# Side-chain requirements of a minibinder against EsV-1-98

The target, EsV-1-98: MGTEDDLNYYYKGVSDENSVAKASSLFQNLRGSTGVRGEFFTDHSSFIRIHNHMKSSNHWKSVSKWDTGVEYTIQHPTTDIVVADTNRGQKTVVFKQHVLQTVRGCTVGKSIDFTVKKYETIELDRTSRSYHDSTYTWVKIKSEKVFVHESERSSWKFHLAVVWQGHTKEKAESDPQQYSVAVSMGSVEKASRDAMYTTASFLEKMMDTMFQNSRSRHIVLNFS

The starting minibinder: MEDFDEFLEKFVKDFEDLRDFFRELFEEALSADPEQSPSALFRAFLKALDAAEKNGIPEEALEKGFKLFLRFFFRRARREAEKGGRGYFLVFV

The two are predicted to dock like this:
């Protein structure tokens, strides 16, 4: 009664060729303004486990303490205008964000749904205070901690965030908190040099992150 | 192991000098803690790409190997999903 719909969403109509094509396109044709970000939401206990894993990692380096900010979005069909206040209102950035591609996916079995967005970001000029008085369609308050992986061939940011959101600031503040986990491209230059390596590295980071989720099941690869 | 052997044979045919190295690399990744992660397989693949580039393998061959690896990975994931399996294999919709 709900199980068939979950299975249909999960893999019906999905082909290997479709997944290869979508994965292969993520890091192609990048411009300096391009971002790529994969995100999923989890529960509190899994979020803590993932945070502990990140803290103890030899691979990821913490580069921030928890920093709280507010994003106000004016949504349009193809382009959003985002006003992001951080550092307790001392830094405000206004930018246009145009989503180029959204790829949805899940893990096998009972799923962790995730979204990968490829987008362009263009910073706008200093009329940012006027945007605070505009009619916003979405508000996101988040407290975020960032880890970085830097190597010769790749650069990744790993984001842990506690998120409150809604269509008004008041609703965002009163809604139950959510736990976001995300991986984003750290360097367009490194990604542009080798799209296939970057794609493989991105998928590895996403899968490793989801593997730390306590609700995911392990699939034993049987090659014998 | 037949699926993996088939993938590996296709993958290494353009990398003959590195054939034994790649076989050992992938086999080590699969045996170390197979319950942990398909991400270990991707980590092994990243090392294979690194080694291939350092040995002057042409970009065209690397792209072919990359797509073979992704096809193997997504095919395995879909078969496990069809059998009612559980795990971390990704599928894109």

All structures and binding outcomes here are predicted and scored computationally, with none measured in the laboratory.

## The terminal strand and helix 3

The first candidate carries R19K, G87V and Y88M, and is inferior by the score to the starting design, which remains the parent. Binder residue 19 has no stable target contact in either form. Val87 gains a backbone hydrogen bond to target Val108, while Met88 rests on target Thr107 and Met210, giving up the tyrosine's packing and hydrogen bond with target Phe211. That loss may outweigh the new bond.

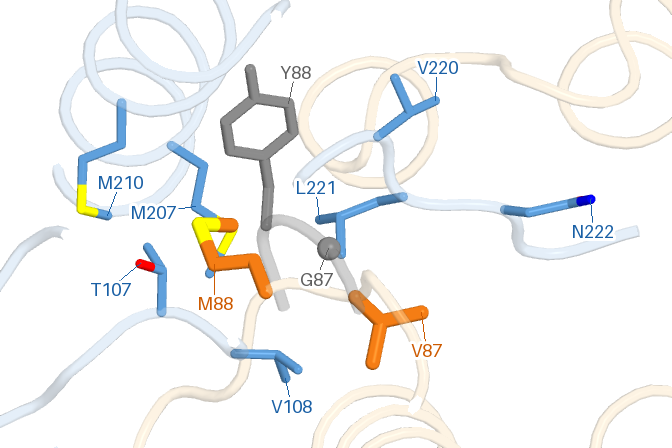
Y88M and G87V near target Thr107, Val108 and Met210, with old side chains in gray, new ones in orange and target residues in blue. In every panel, a dashed line is a polar contact in that particular model; the description keeps to bonds found in a majority of the models.

Combining F4P, L46Y and L90V also gives an inferior score. Binder Leu90 lies against target Phe114, Leu203 and Met207, whereas the shorter valine only grazes Cys106. Tyr46 gains a hydrogen bond to target Glu204 but leaves Ala200 and Ser201. Reduced hydrophobic packing is a plausible cause, although Pro4, away from the interface, could also disturb helix 1.

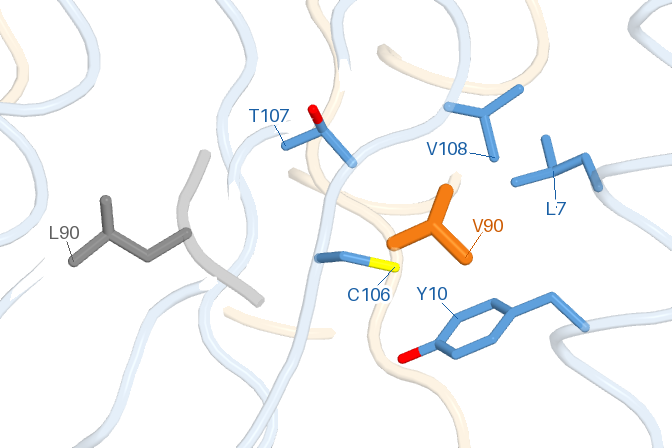
L90V near target Cys106, Thr107 and Val108, with the old binder superposed on the new pose.

With F42E, L46M and Y88P, the candidate is far inferior by the score and cannot be placed reliably on the target. In the parent, Phe42 covers target Ala200, Leu203, Glu204 and Met207, a largely nonpolar patch ill suited to a carboxylate. Proline also removes the ring at binder position 88 and constrains its loop, so the blame cannot be assigned from this candidate alone.

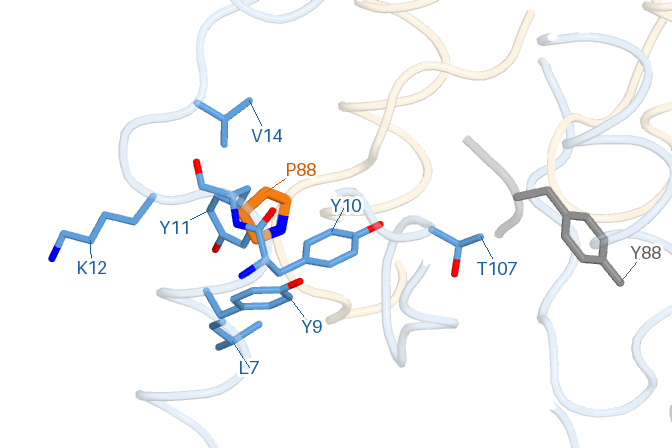
Y88P near target Tyr10, Tyr11 and Thr107, with the variant superposed on the parent's pose.

R19K on its own is superior by the score and is carried forward in the new parent. Neither side chain at this helix 2 position engages the target steadily. Target Met196 gains contact with binder Leu49 and loses it with Glu63, which does not clearly explain the gain. The result does suggest that the loop edits held back the first candidate.

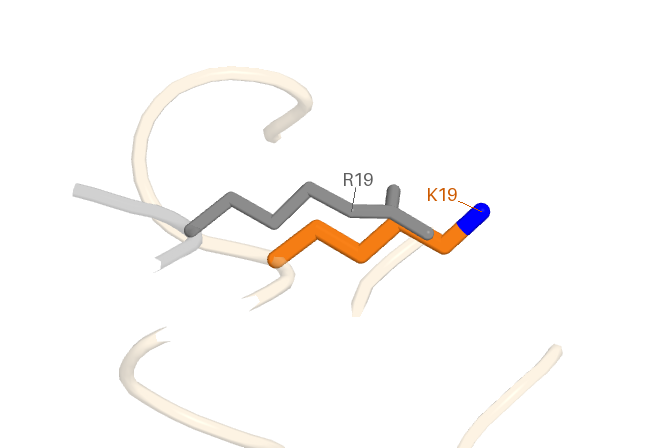
R19K, with no target residue near enough to be drawn.

The candidate bearing Q36R, Y88F and V93Q scores as far inferior to this parent. Binder Val93 had packed against target Val14 and Arg104 and paired with the Arg104 backbone, whereas glutamine makes only glancing contacts. Phe88 leaves target Lys110, Ile112 and Phe211 for Met207 and Met210, and Arg36 finds no lasting partner. The binder shifts and loses the backbone bond from its Phe89 to target Val108, suggesting a loosened terminal strand.

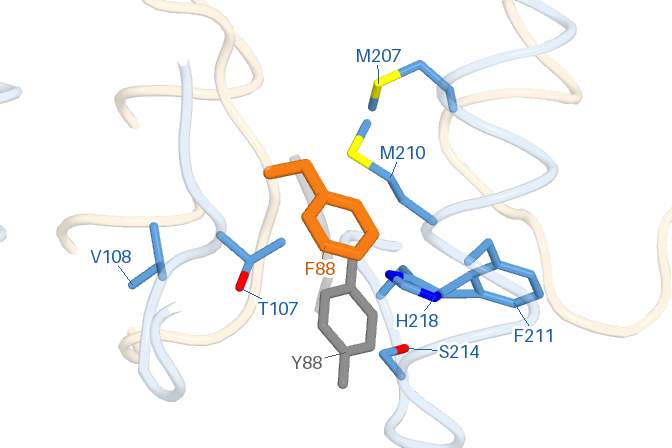
Y88F among target Thr107, Met207, Met210 and Phe211.

P38S, S39A and R86N together prove superior by the score, and all three pass into the parent. Binder Ala39 keeps the serine's contact with target Met207 and adds Asp208. Ser38 only brushes Met207, as proline did, and Asn86 lightly meets target Gly109. Elsewhere, binder Arg78 and Ala81 settle against target Phe223. Alanine favors a helix and offers methionine a nonpolar neighbor, which may help, but its contribution is not isolated.

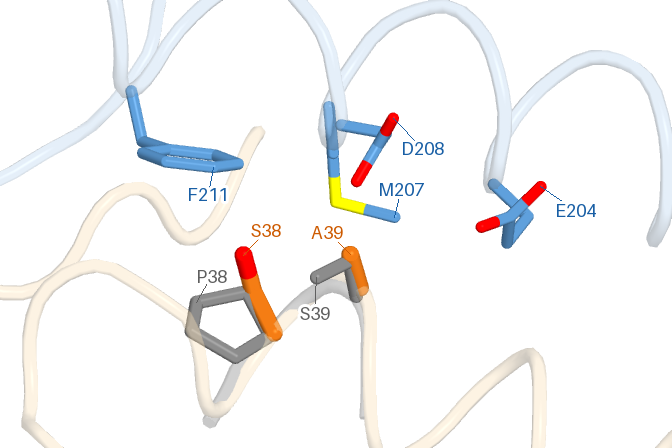
S39A and P38S beside target Glu204, Met207, Asp208 and Phe211.

## Helices 3 and 4 and the adjoining strand

Introducing S38F, F42Y and L70F makes the design far inferior by the score. No dependable binding arrangement emerges, so the new contacts are unknown. In the parent, Ser38 and Phe42 sit by target Met207, and Leu70 meets target Val20. Every edit adds bulk, and the enlarged helical face may no longer fit against the target.

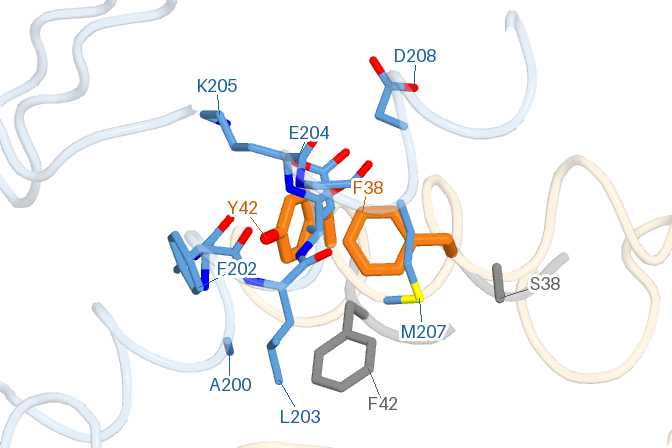
F42Y and S38F near target Ala200, Glu204 and Met207, with the variant overlaid on the parent's pose.

The next candidate, with E59V, E63F and V91L, is likewise far inferior by the score, and its placement is uncertain. Binder Val91 had contacted target Val14, Val108 and Phe223 while pairing with the Cys106 backbone. Leucine is longer and less inclined to form a strand, which could upset that pairing. Replacing two peripheral glutamates, near target Asp194 and Met196, with hydrophobic residues may also contribute.

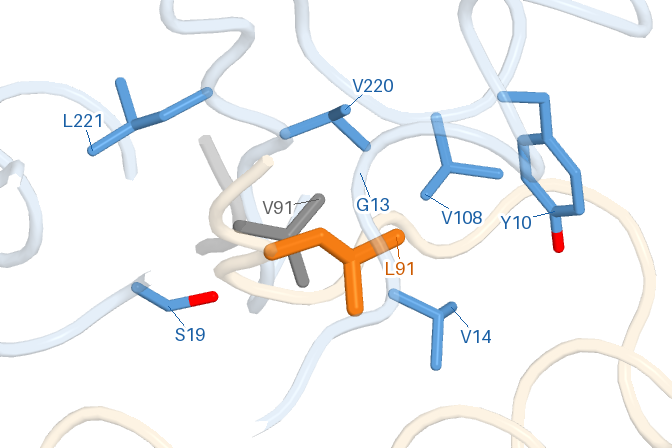
V91L near target Val14, Ser19 and Val108.

E59S, R78H and F92Y yield a candidate inferior by the score. Binder Phe92 nestles among target Ser19, Lys22, Ala23, Val103 and Phe114. Tyr92 instead lies along target Arg104 to Cys106 and hydrogen bonds to Asp113, perhaps because the original pocket accommodates a hydroxyl poorly. His78 also forfeits the salt bridge to target Asp16. Ser59 removes a like charge near target Asp194, but any benefit is outweighed.

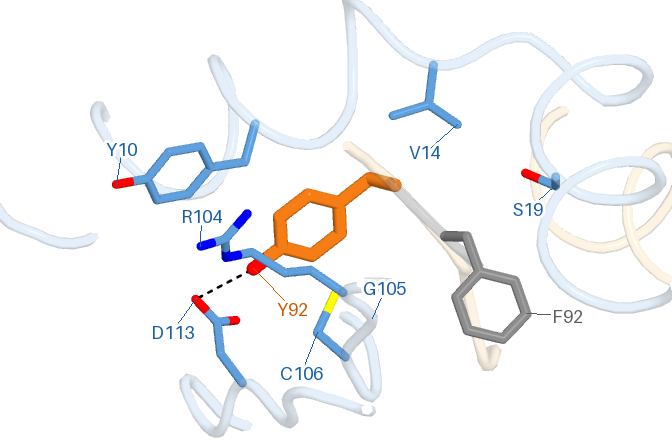
F92Y with target Val14, Arg104, Cys106 and Asp113.

## The start of helix 3 and its preceding loop

The single edit A39G is inferior by the score. Without the alanine methyl group, packing against target Met207 and Asp208 dwindles to marginal contact with Glu204 and Met207. Glycine also makes helices more flexible, so both effects probably favor alanine here.

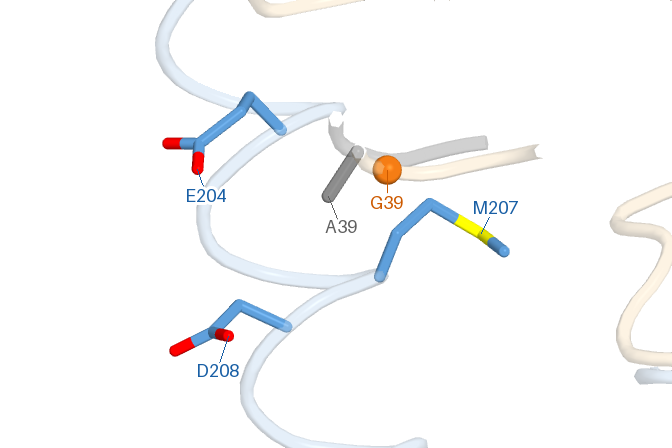
A39G opposite target Glu204, Met207 and Asp208.

By the score, Q36L is far inferior to the parent. Both side chains lie against target Phe211, so the local contact does not explain the drop. The binder shifts, however, its Arg78 and Ala81 leaving target Phe223 and its Tyr88 losing a hydrogen bond to target Lys110. Glutamine may help the loop set the binder's orientation.

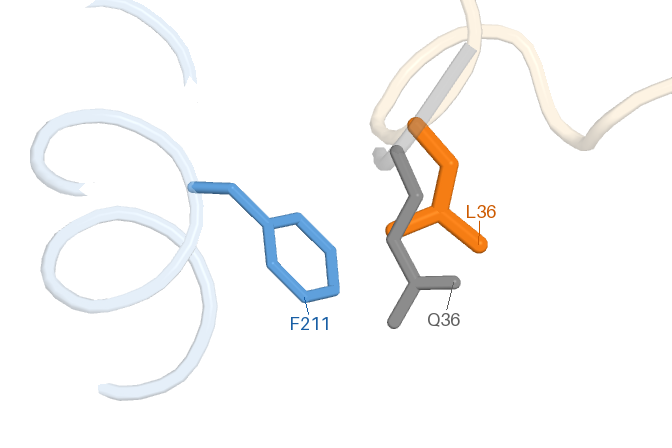
Q36L beside target Phe211.

## The hydrophobic face and its polar rim

A candidate combining F42T, F66L and F74Y is far inferior by the score. Thr42 no longer reaches target Leu203, and Tyr74 loses target Val20 and Ala23, although Leu66 retains target Met196 and Thr199. The binder moves, and its Ala39 and Leu49 lose packing too. Shrinking two aromatic residues and making a third more polar probably erodes the surface that seats both helices.

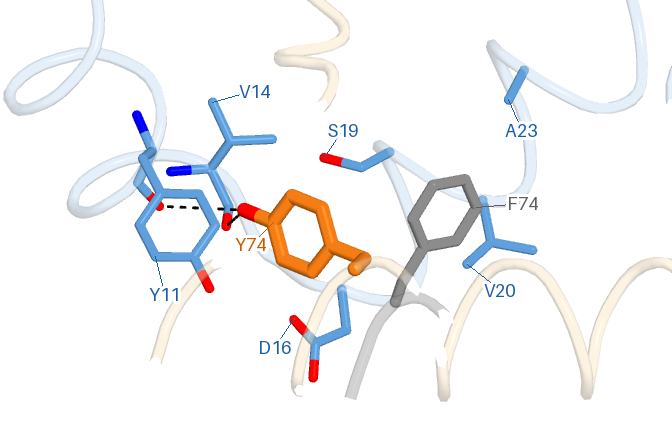
F74Y near target Asp16, Ser19, Val20 and Ala23.

The set E53Q, G87V and V93S also scores as far inferior. Gln53 trades a salt bridge with target Arg153 for hydrogen bonds to Arg153 and Asp194, while Val87 merely skims target Val108. Ser93 preserves backbone pairing with target Arg104 but loses the valine's packing against Tyr11 and Arg104. Either the missing charge or the smaller, polar terminal residue could be costly.

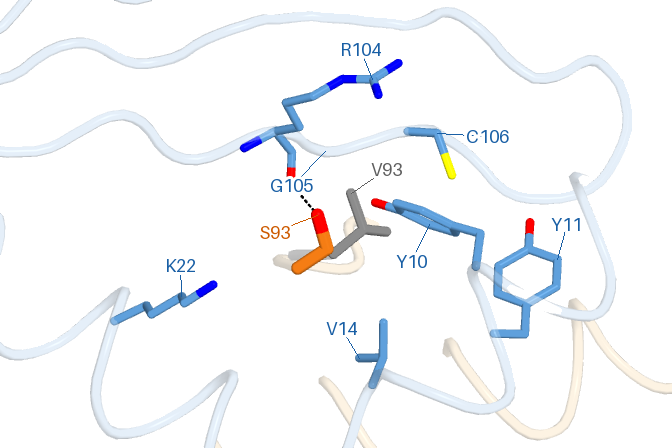
V93S near target Tyr11, Lys22 and Arg104.

L49W alone leaves the design far inferior by the score. Tryptophan keeps the leucine's contacts with target Met196 and Tyr197 and adds Asp194, yet binder Leu62 loses its hold on Met196. The large ring seems to displace neighboring packing at a site that leucine already fills adequately.

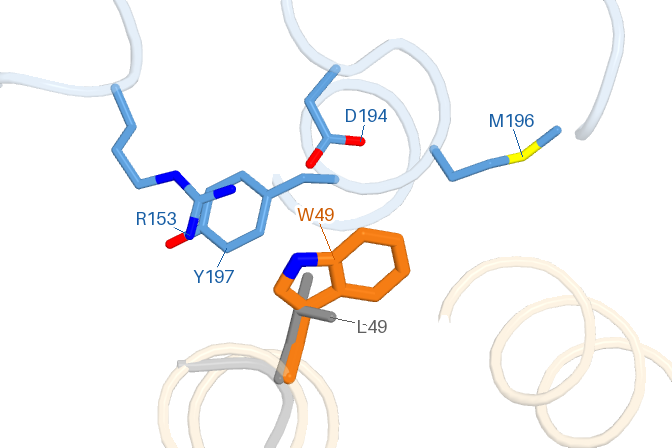
L49W among target Arg153, Asp194, Met196 and Tyr197.

With R43N, L49F and E59R, the score is again far inferior. Asn43 loses the arginine's salt bridges to target Glu204 and Asp208, while Arg59 forms one with target Asp194. Phe49 keeps target Met196 and Tyr197 and extends to Arg153. Both the lost charge pairing and the added bulk at position 49 are plausible costs, the latter consistent with the tryptophan result.

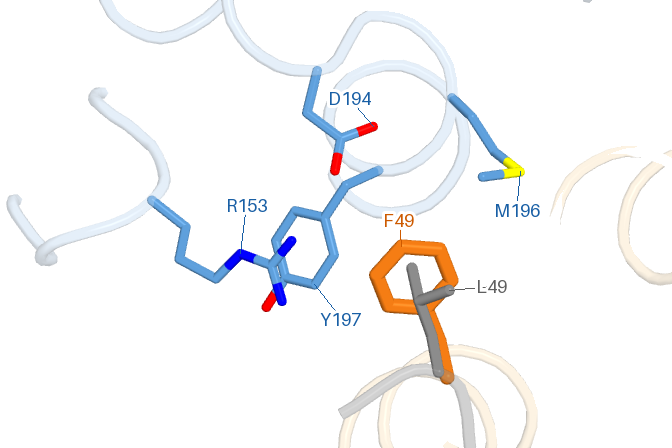
L49F beside target Arg153, Met196 and Tyr197.

Tested by itself, F42E is far inferior by the score, and no credible docked arrangement is predicted. The edit removes a ring from target Ala200, Leu203 and Met207 and would put a negative charge beside Glu204. Burying that charge is probably costly, and this edit could suffice to explain the earlier combination that contained it.

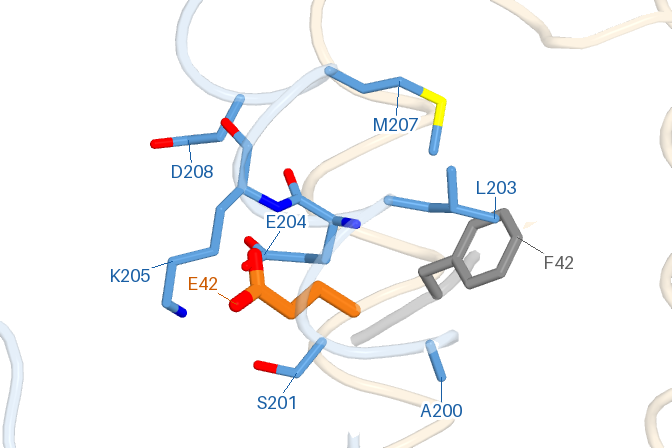
F42E near target Ala200, Leu203, Glu204 and Met207, with the variant overlaid on the parent's pose.

The F74W candidate is far inferior by the score as well. Tryptophan retains target Asp16, Ser19 and Val20 but loses Ala23, as tyrosine did, and binder contacts with target Phe223 from Arg78 and Ala81 disappear. This site appears to prefer the particular size and shape of phenylalanine over other aromatic rings.

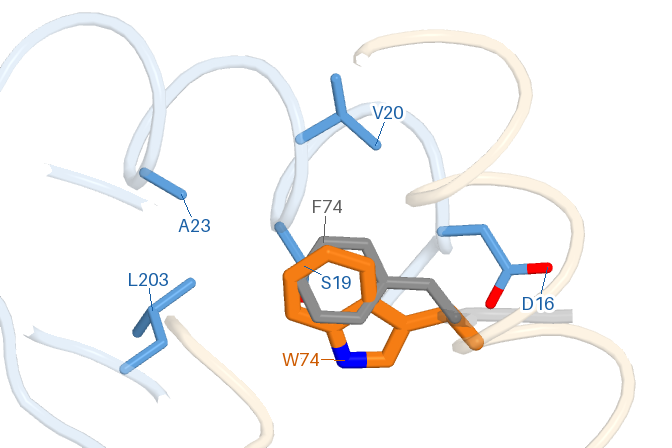
F74W against target Asp16, Ser19, Val20 and Ala23.

D50Q, F73L and G87I produce a candidate inferior by the score. Gln50 gives up the salt bridge to target Arg153, and Leu73 loses the phenylalanine's contact with target Met207. Ile87 adds a backbone hydrogen bond to target Val108, which apparently does not compensate.

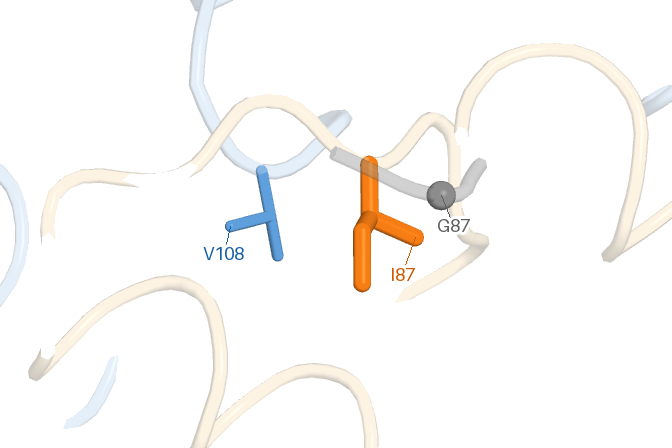
G87I beside target Val108.

## The interface as a whole

The best design carries R19K, P38S, S39A and R86N, and is far superior to the start by the score.

Its sequence: MEDFDEFLEKFVKDFEDLKDFFRELFEEALSADPEQSSAALFRAFLKALDAAEKNGIPEEALEKGFKLFLRFFFRRARREAEKGGNGYFLVFV

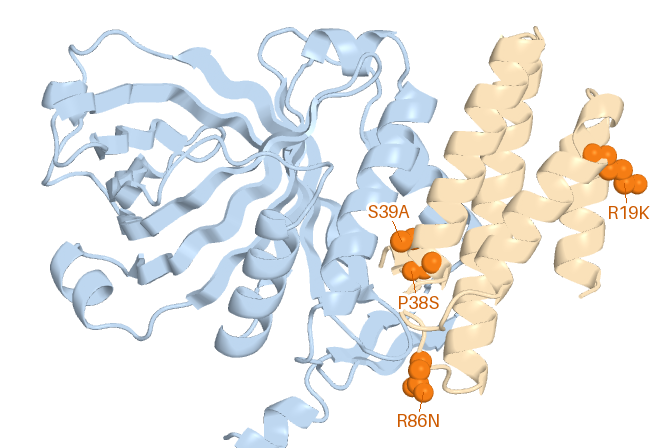
The final complex, with the target in pale blue, the binder in pale orange and side chains that differ from the start as orange spheres.

The predictions favor a closely fitted hydrophobic face on binder helices 3 and 4. Single edits give the clearest evidence: Phe42 against target Ala200, Leu203 and Met207; Phe74 against target Val20 and Ala23; a medium-sized Leu49 against target Met196 and Tyr197; and a small Ala39 beside target Met207. They also favor glutamine at binder position 36 and lysine at 19, for reasons the local contacts leave unclear.

Combined edits suggest, less firmly, keeping a terminal segment that pairs with the backbone of target Arg104, Cys106 and Val108, supported by binder Tyr88 and the nonpolar Leu90, Val91, Phe92 and Val93. They also point to complementary charges at the rim: binder Arg43 with target Glu204 and Asp208, binder Asp50 and Glu53 with target Arg153, and binder Arg78 with target Asp16.

For predicted binding, the binder should avoid a negative charge at 42, tryptophan at 49 or 74, glycine at 39, leucine at 36, and probably polar replacements at 92 and 93. The predictions favor preserving this packing and charge pairing over exchanging them for new hydrogen bonds.